# Tuning a minibinder against an actinomycete membrane protein

The surface this binder covers is a short, alanine-rich helix and the strands and loops beside it. Small nonpolar side chains make up much of the patch, with a tyrosine alongside and charged residues at the rim. It belongs to an integral membrane protein from Actinomycetes, and the sequence here may be just one domain.

The target: MIFVALAALASPLVFPRSTPAPADAPAIIYWRPGCPFCMRLRATLGRTGRKAHWIDIWSDPDAAAAVRAVANGNETVPTVILAGVPHVNPDPLWLRRELAAA

The starting design, a helical minibinder of 90 residues: MSLQELFDKVMEIGRRRFGPKMNPEKLHSSISLALFPDEKLSSEDRRRAVKHFLRLMARHEHGLSEEEVREMEREIDEVFDEWEREQRRQ

Co-folded model of the target and the binder:
């Protein structure tokens, strides 16, 4: 019962997983399906995550190369580029504050 | 051709393709992330990273069509091909 209700609350209808970010979005967030840290980040950001452009690196080899360029050659996710500065696996509360202030 | 000259050529492509509304600081930082990583990166990964960042800017900030993006990517490939050839001679 409780798990079903929580799953419904996490659905795209209640908790949009991804929407097109505005053209001037302040952050790029690289993620992949099944990444626990990525899911934690998305949940913590909530609506502020709409201020970022979310890119699935498993579906985009060029995005994976971009992550390798900023994450010491690894495909480490979540990786965030905020105002041109890379942050590998940043603190979700810190990022929430940064996006809210942008 | 040095890595700095490669950077300059890629910057020129972006300036020309994105036009007068282009934000030069954003273009500079995006290309810098791809070309000057902290860790050694293969020529292929640098090329892919440049294409990735510029495609994002082209499609989402400057409204370039898919055809225009592919033309830009061809120019990027030509510059990288030239750079790689000269690295092999040296």
């Amino acid at each position: 019962m409780i798990f079903v209700a929580l799953a419904a609350l996490a659905s795209p209808l209640v908790f949009p997983r991804s929407t097109p970010a505005p053209a001037d979005a302040p952050a790029i967030i690289y993620w992949r399906p099944g990444c626990p840290f990525c899911m934690r980040l998305r949940a913590t950001l909530g609506r502020t995550g709409r201020k970022a452009h979310w890119i699935d690196i498993w579906s985009d080899p060029d995005a994976a190369a971009a992550v390798r360029a900023v994450a010491n050659g690894n495909e480490t996710v979540p990786t965030v580029i905020l105002a041109g500065v890379p942050h590998v696996n940043p603190d979700p509360l810190w990022l929430r504050r940064e996006l809210a202030a942008a | 051709m040095s890595l700095q000259e490669l950077f300059d050529k890629v910057m020129e492509i972006g300036r020309r393709r994105f036009g007068p509304k282009m934000n030069p600081e954003k273009l500079h930082s995006s290309i810098s992330l791809a070309l000057f990583p902290d860790e050694k990166l293969s020529s292929e990964d640098r090329r892919r990273a440049v294409k990735h960042f510029l495609r994002l800017m082209a499609r989402h900030e400057h409204g370039l069509s898919e055809e225009e993006v592919r033309e830009m990517e061809r120019e990027i490939d030509e510059v990288f091909d030239e750079w790689e050839r000269e690295q092999r001679r040296q």

All structures and outcomes here are computed, so real binding may differ. Each candidate is made from the best design so far and compared with it.

## H52N

The binder's His52, on its third helix, hydrogen-bonds to the target's Tyr30 and rests against that ring, Ile55, Asp62, Ala63 and Ala66. Would H52N give a firmer hold?

No, the predicted hold is far weaker, and no reliable bound arrangement emerges. Asparagine can form hydrogen bonds too, but it probably lacks the reach and broad face to fill this spot.

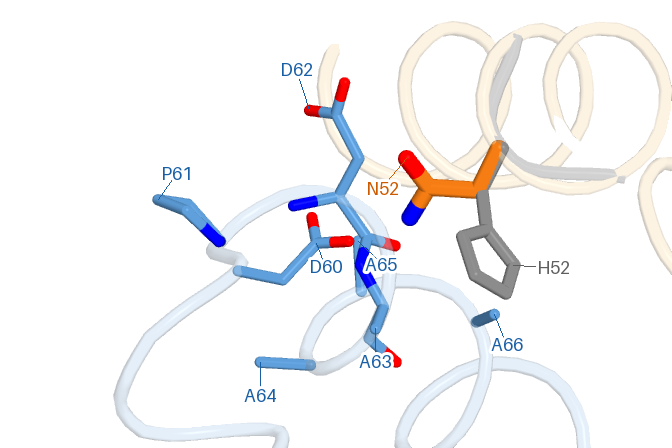
H52N laid onto the earlier pose near the target's Asp62, Ala63 and Ala66, with the old side chain gray, the new one orange and target residues blue. Dashes in these pictures mark polar contacts in a single prediction; the text follows the consensus of the predictions, so the two can differ.

## F53L

Next door, the binder's Phe53 leans on the target's Ala66. True or false: F53L binds less tightly?

True, and by a wide predicted margin. The binder's placement becomes uncertain. Leucine is still hydrophobic, so the ring's size and shape likely matter, either against the target or within the binder's own fold.

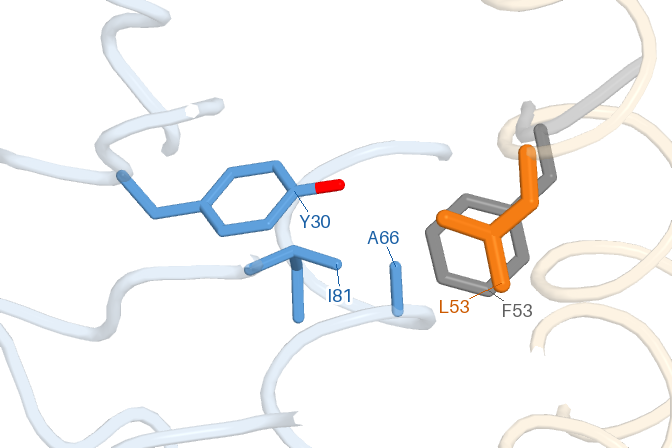
F53L with the target's Tyr30, Ala66 and Ile81.

## E39V+L41K

In a binder loop, Glu39 touches the target's Asn72, while Leu41 lies against Arg68 and Ala69. Does E39V+L41K hurt binding?

Yes, the predicted loss is large, with no trustworthy pose. Lysine may put an unwelcome positive charge near the target's Arg68, but the two swaps cannot be judged separately.

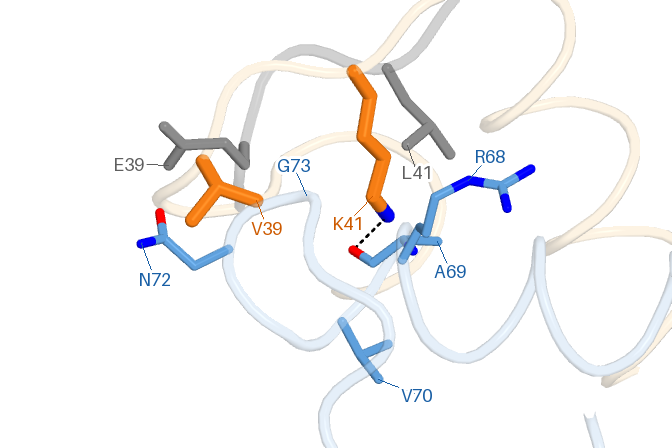
E39V+L41K with the target's Arg68, Ala69 and Asn72.

## R48H

The binder's Arg48, on the third helix, forms a salt bridge with the target's Asp62 and also lies along Ala65. Where does R48H belong: stronger, weaker or unchanged?

Weaker, the prediction says, and the docking is unresolved. Histidine is shorter and mostly uncharged, so it probably cannot sustain the salt bridge.

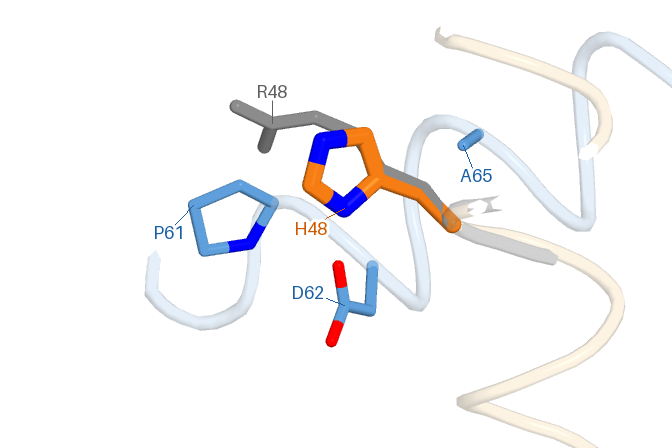
R48H with the target's Pro61, Asp62 and Ala65.

## A49F+E61I

On the same helix, the binder's Ala49 sits against the target's Ala66, and Glu61 only grazes Ala23. How does A49F+E61I alter the interaction?

The modelled interaction is greatly diminished, leaving no dependable pose. A bulky ring could push apart two closely spaced helices, though E61I may contribute too.

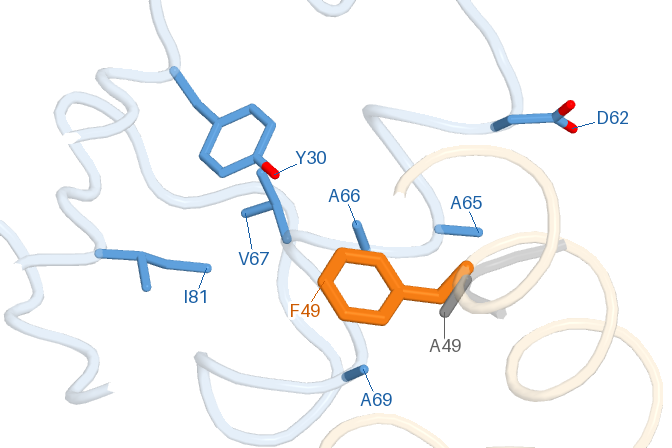
A49F laid onto the earlier pose near the target's Ala65, Ala66 and Ala69.

## R48F

This candidate returns to the binder's Arg48, which pairs with the target's Asp62 and touches Ala65. Does R48F make a better binder?

No, it is predicted to be a much poorer one, with no settled position on the target. Phenylalanine offers an aspartate neither charge nor hydrogen bonds. Together with R48H, this suggests the site wants a long, positive side chain.

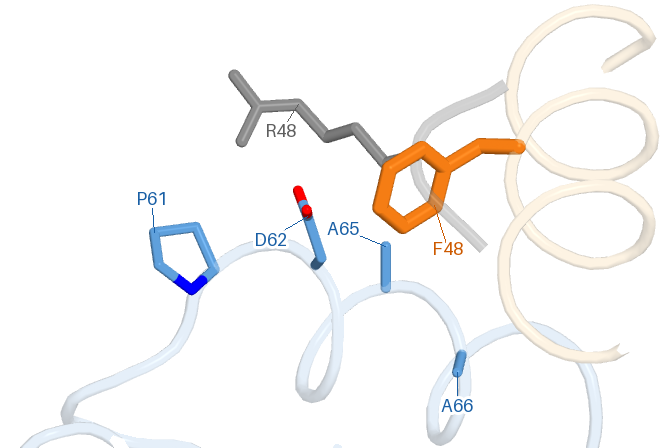
R48F with the target's Asp62, Ala65 and Ala66.

## A49Q

The binder's Ala49 meets the target's Ala66 with just a methyl group. Would A49Q strengthen the grip?

No, the expected grip is far looser, and the complex is uncertain. Glutamine and phenylalanine differ in chemistry but both outsize alanine, so lack of room is the simplest reading of position 49.

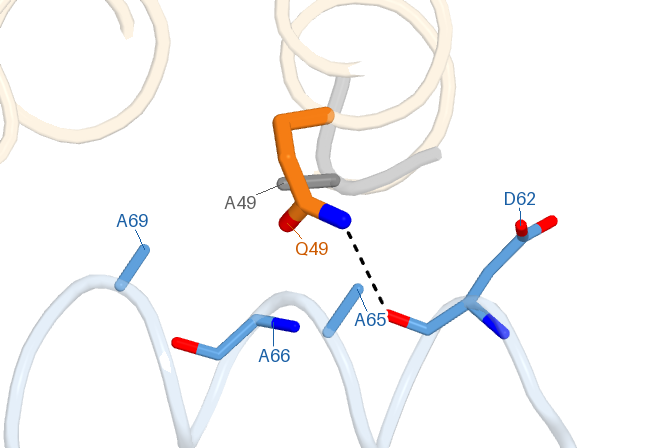
A49Q with the target's Ala65, Ala66 and Ala69.

## E39L+L56S

The binder's Glu39 contacts the target's Asn72, and Leu56, on the third helix, nestles against the strand residues Ile28 and Ile55. True or false: E39L+L56S binds less tightly?

True, far less tightly in the prediction, which finds no convincing pose. A small, polar serine would cover the isoleucines poorly. Still, both candidates that replace Glu39 lose ground, so its share remains open.

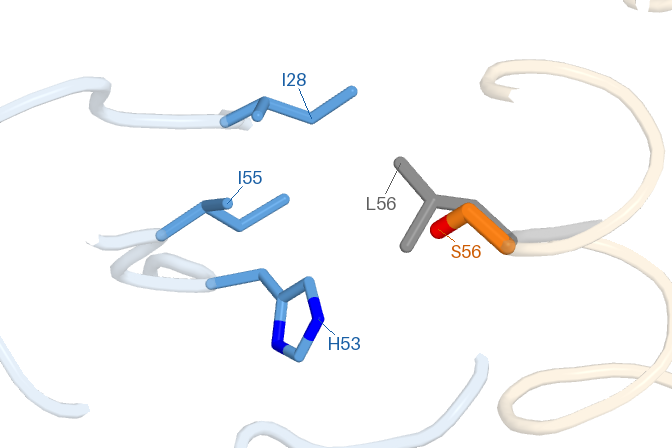
L56S laid onto the earlier pose near the target's Ile28, His53 and Ile55.

## G19R+H52R

The binder's Gly19 lies in a loop with no lasting target contact, while His52 hydrogen-bonds to the target's Tyr30 and touches Ile55, Asp62, Ala63 and Ala66. Does G19R+H52R hurt binding?

Yes, predicted binding drops sharply, and the placement is unreliable. Arginine, like asparagine, may fail to reproduce the fit of the histidine ring. Losing a flexible loop glycine could also disturb the fold.

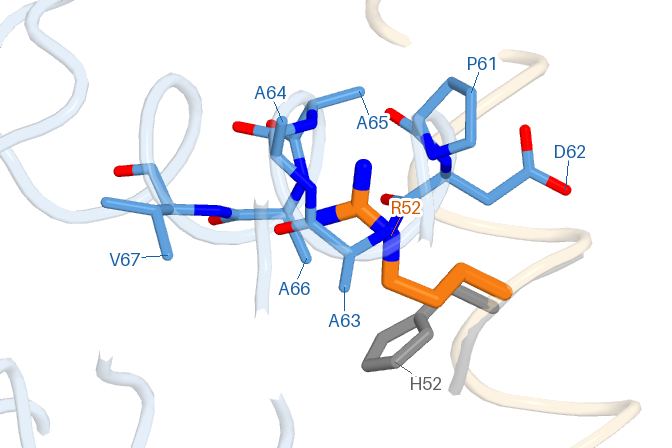
H52R laid onto the earlier pose near the target's Asp62, Ala63 and Ala66.

## P37K

The binder's Pro37, on its second helix, rests on the target's Ala69. Is P37K stronger, weaker or unchanged?

Much stronger, by prediction, and it becomes the best design so far. Lys37 only brushes the target's Ala69, Val70 and Pro86. Elsewhere, the binder's Asp45 gains packing against Arg68, and Glu39 lets go of Asn72.

These contacts hardly explain so large a gain. Proline restricts the backbone and cannot donate a helical hydrogen bond, so removing it may let this segment settle better.

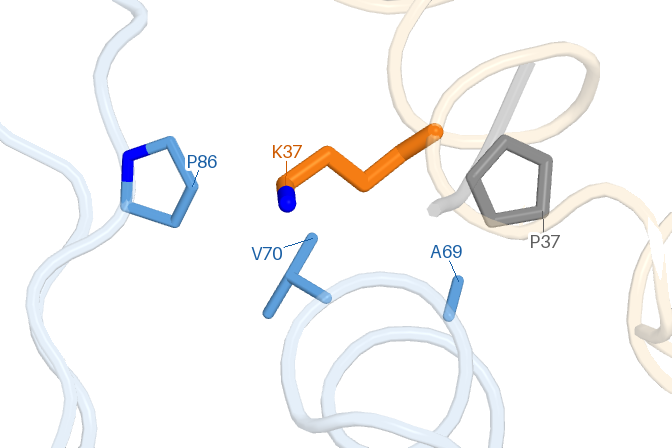
P37K with the target's Ala69, Val70 and Pro86.

## L33N+D38N

With Lys37 in place, the binder's Leu33, on the second helix, contacts the target's Val70, Ile81 and Pro86. Asp38, in the following loop, skims Arg68, Ala69, Asn72 and Gly73. What does L33N+D38N do to the interaction?

The predicted interaction is enhanced, and both swaps are carried forward. Asn33 keeps Val70 and Pro86, gives up Ile81 and hydrogen-bonds to the backbone of the target's Gly84. Asn38 skims the same residues as before.

The binder's Ser29 now reaches Gly84 and His60 reaches Ala21, while Asp45 loses its packing on Arg68 and Phe53 a contact with Ile81. An amide suits exposed loop backbone, making the new hydrogen bond a plausible cause, but neither swap is tested alone.

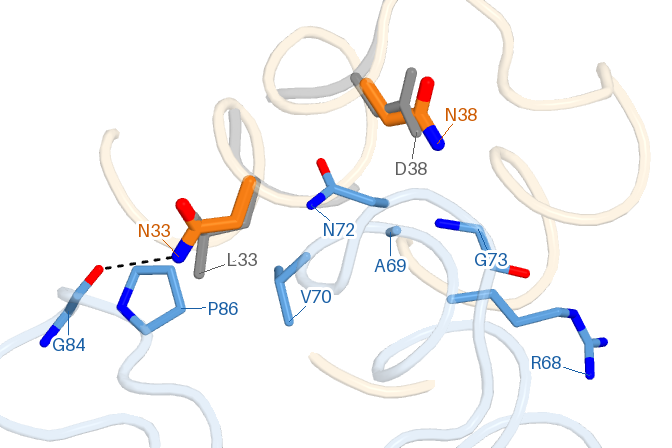
L33N+D38N with the target's Arg68, Val70, Asn72, Gly84 and Pro86.

## S29A

On the second helix, the binder's Ser29 lies against the target's Gly84. Is the S29A candidate a better binder?

No, the two are predicted to be on par, so serine stays. Ala29 makes the same contact, suggesting that the hydroxyl adds little.

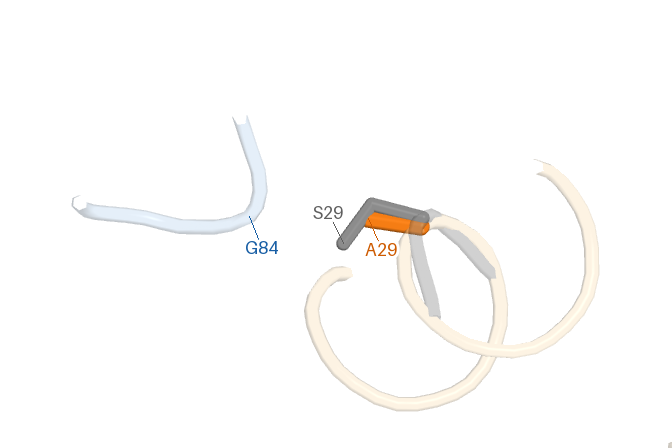
S29A with the target's Gly84.

## R89A

The binder's Arg89, at the end of its fourth helix, has no persistent contact with the target. Would R89A give a firmer hold?

No, the computed hold is about the same, and the swap is dropped. Ala89 also stays clear. The binder's Phe53 regains the target's Ile81, while Glu61 approaches the similarly charged Asp24, with no evident net effect.

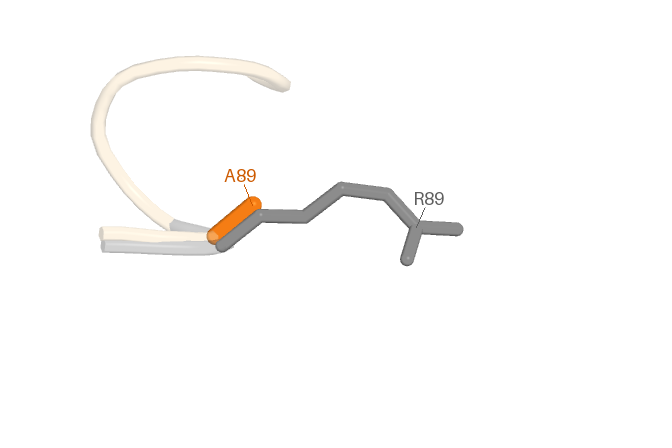
R89A, with no target residue close enough to draw.

## M22V

The binder's Met22 sits in a loop and makes no regular contact with the target. True or false: M22V binds less tightly?

False; predicted binding is roughly equal, and methionine stays. Val22 is likewise off the interface, which probably explains the tolerance.

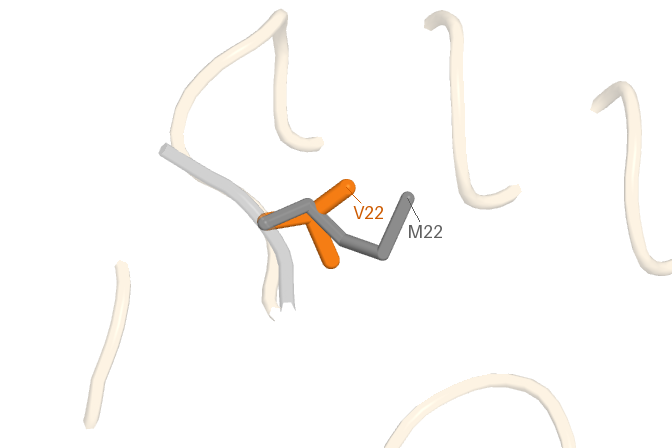
M22V, with no target residue near enough to show.

## R17Q

The binder's Arg17, on the first helix, has no stable partner on the target. Does R17Q hurt binding?

No, expected binding is essentially unchanged, and the swap is not kept. Gln17 finds no partner either. A salt bridge appears between the binder's Arg55 and the target's Asp62, without apparent benefit.

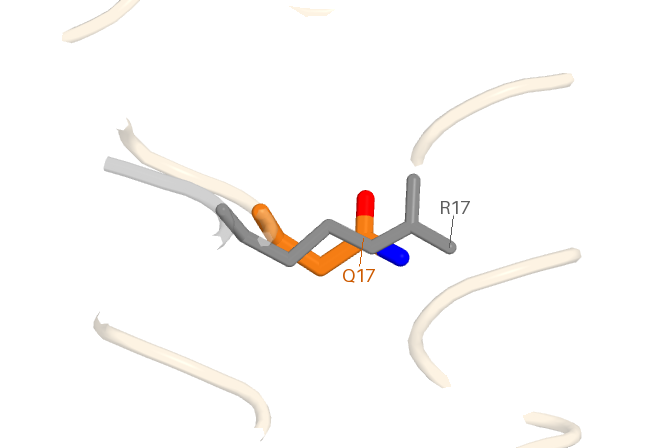
R17Q, with no target residue within drawing range.

## S29A+F80L

The binder's Ser29 touches the target's Gly84, whereas Phe80, on the fourth helix, has no sustained target contact. Is S29A+F80L stronger, weaker or unchanged?

Unchanged in the prediction, so neither swap is adopted. Ala29 still meets Gly84, Leu80 stays off the target, and the binder's Glu61 nears the target's negative Asp24. As S29A alone is neutral, F80L appears tolerated too.

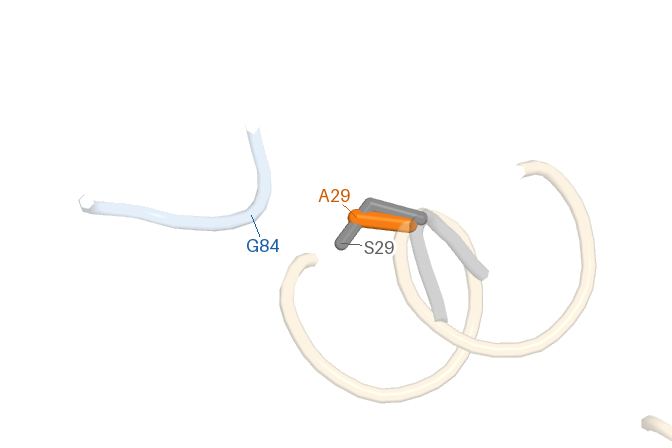
S29A with the target's Gly84.

## What this target wants

The best design overall carries L33N+P37K+D38N. It is predicted to bind far better than the start, with a confidently modelled interface.

Its sequence: MSLQELFDKVMEIGRRRFGPKMNPEKLHSSISNALFKNEKLSSEDRRRAVKHFLRLMARHEHGLSEEEVREMEREIDEVFDEWEREQRRQ

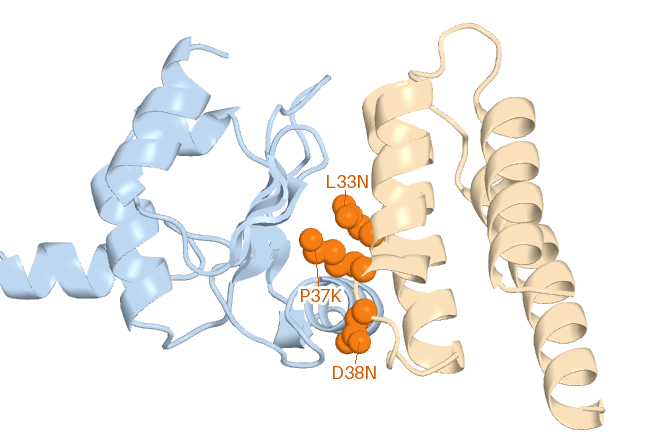
The final complex, with the target pale blue, the binder pale orange and the side chains changed from the start as orange spheres.

The predictions favor keeping the binder's third helix closely matched to the target. That means a tiny Ala49 and an aromatic Phe53 against the target's Ala66, His52 hydrogen-bonded to Tyr30, and a long, positive Arg48 paired with Asp62. Bulk at 49, a ring at 48 and the replacements tried at 52 and 53 all fare worse.

They also support retaining the binder's hydrophobic Leu41 against the target's Arg68 and Ala69, and Leu56 against Ile28 and Ile55, though these are changed only in pairs. The binder's Asp45 forms a salt bridge with Arg68 but goes untested.

Around the second helix, the predictions favor lysine over proline at 37, which ends up against the target's Val70. They also favor the pair Asn33 and Asn38, with Asn33 bonding to the backbone of Gly84. The swaps tried at binder positions 17, 22, 29, 80 and 89 make little predicted difference.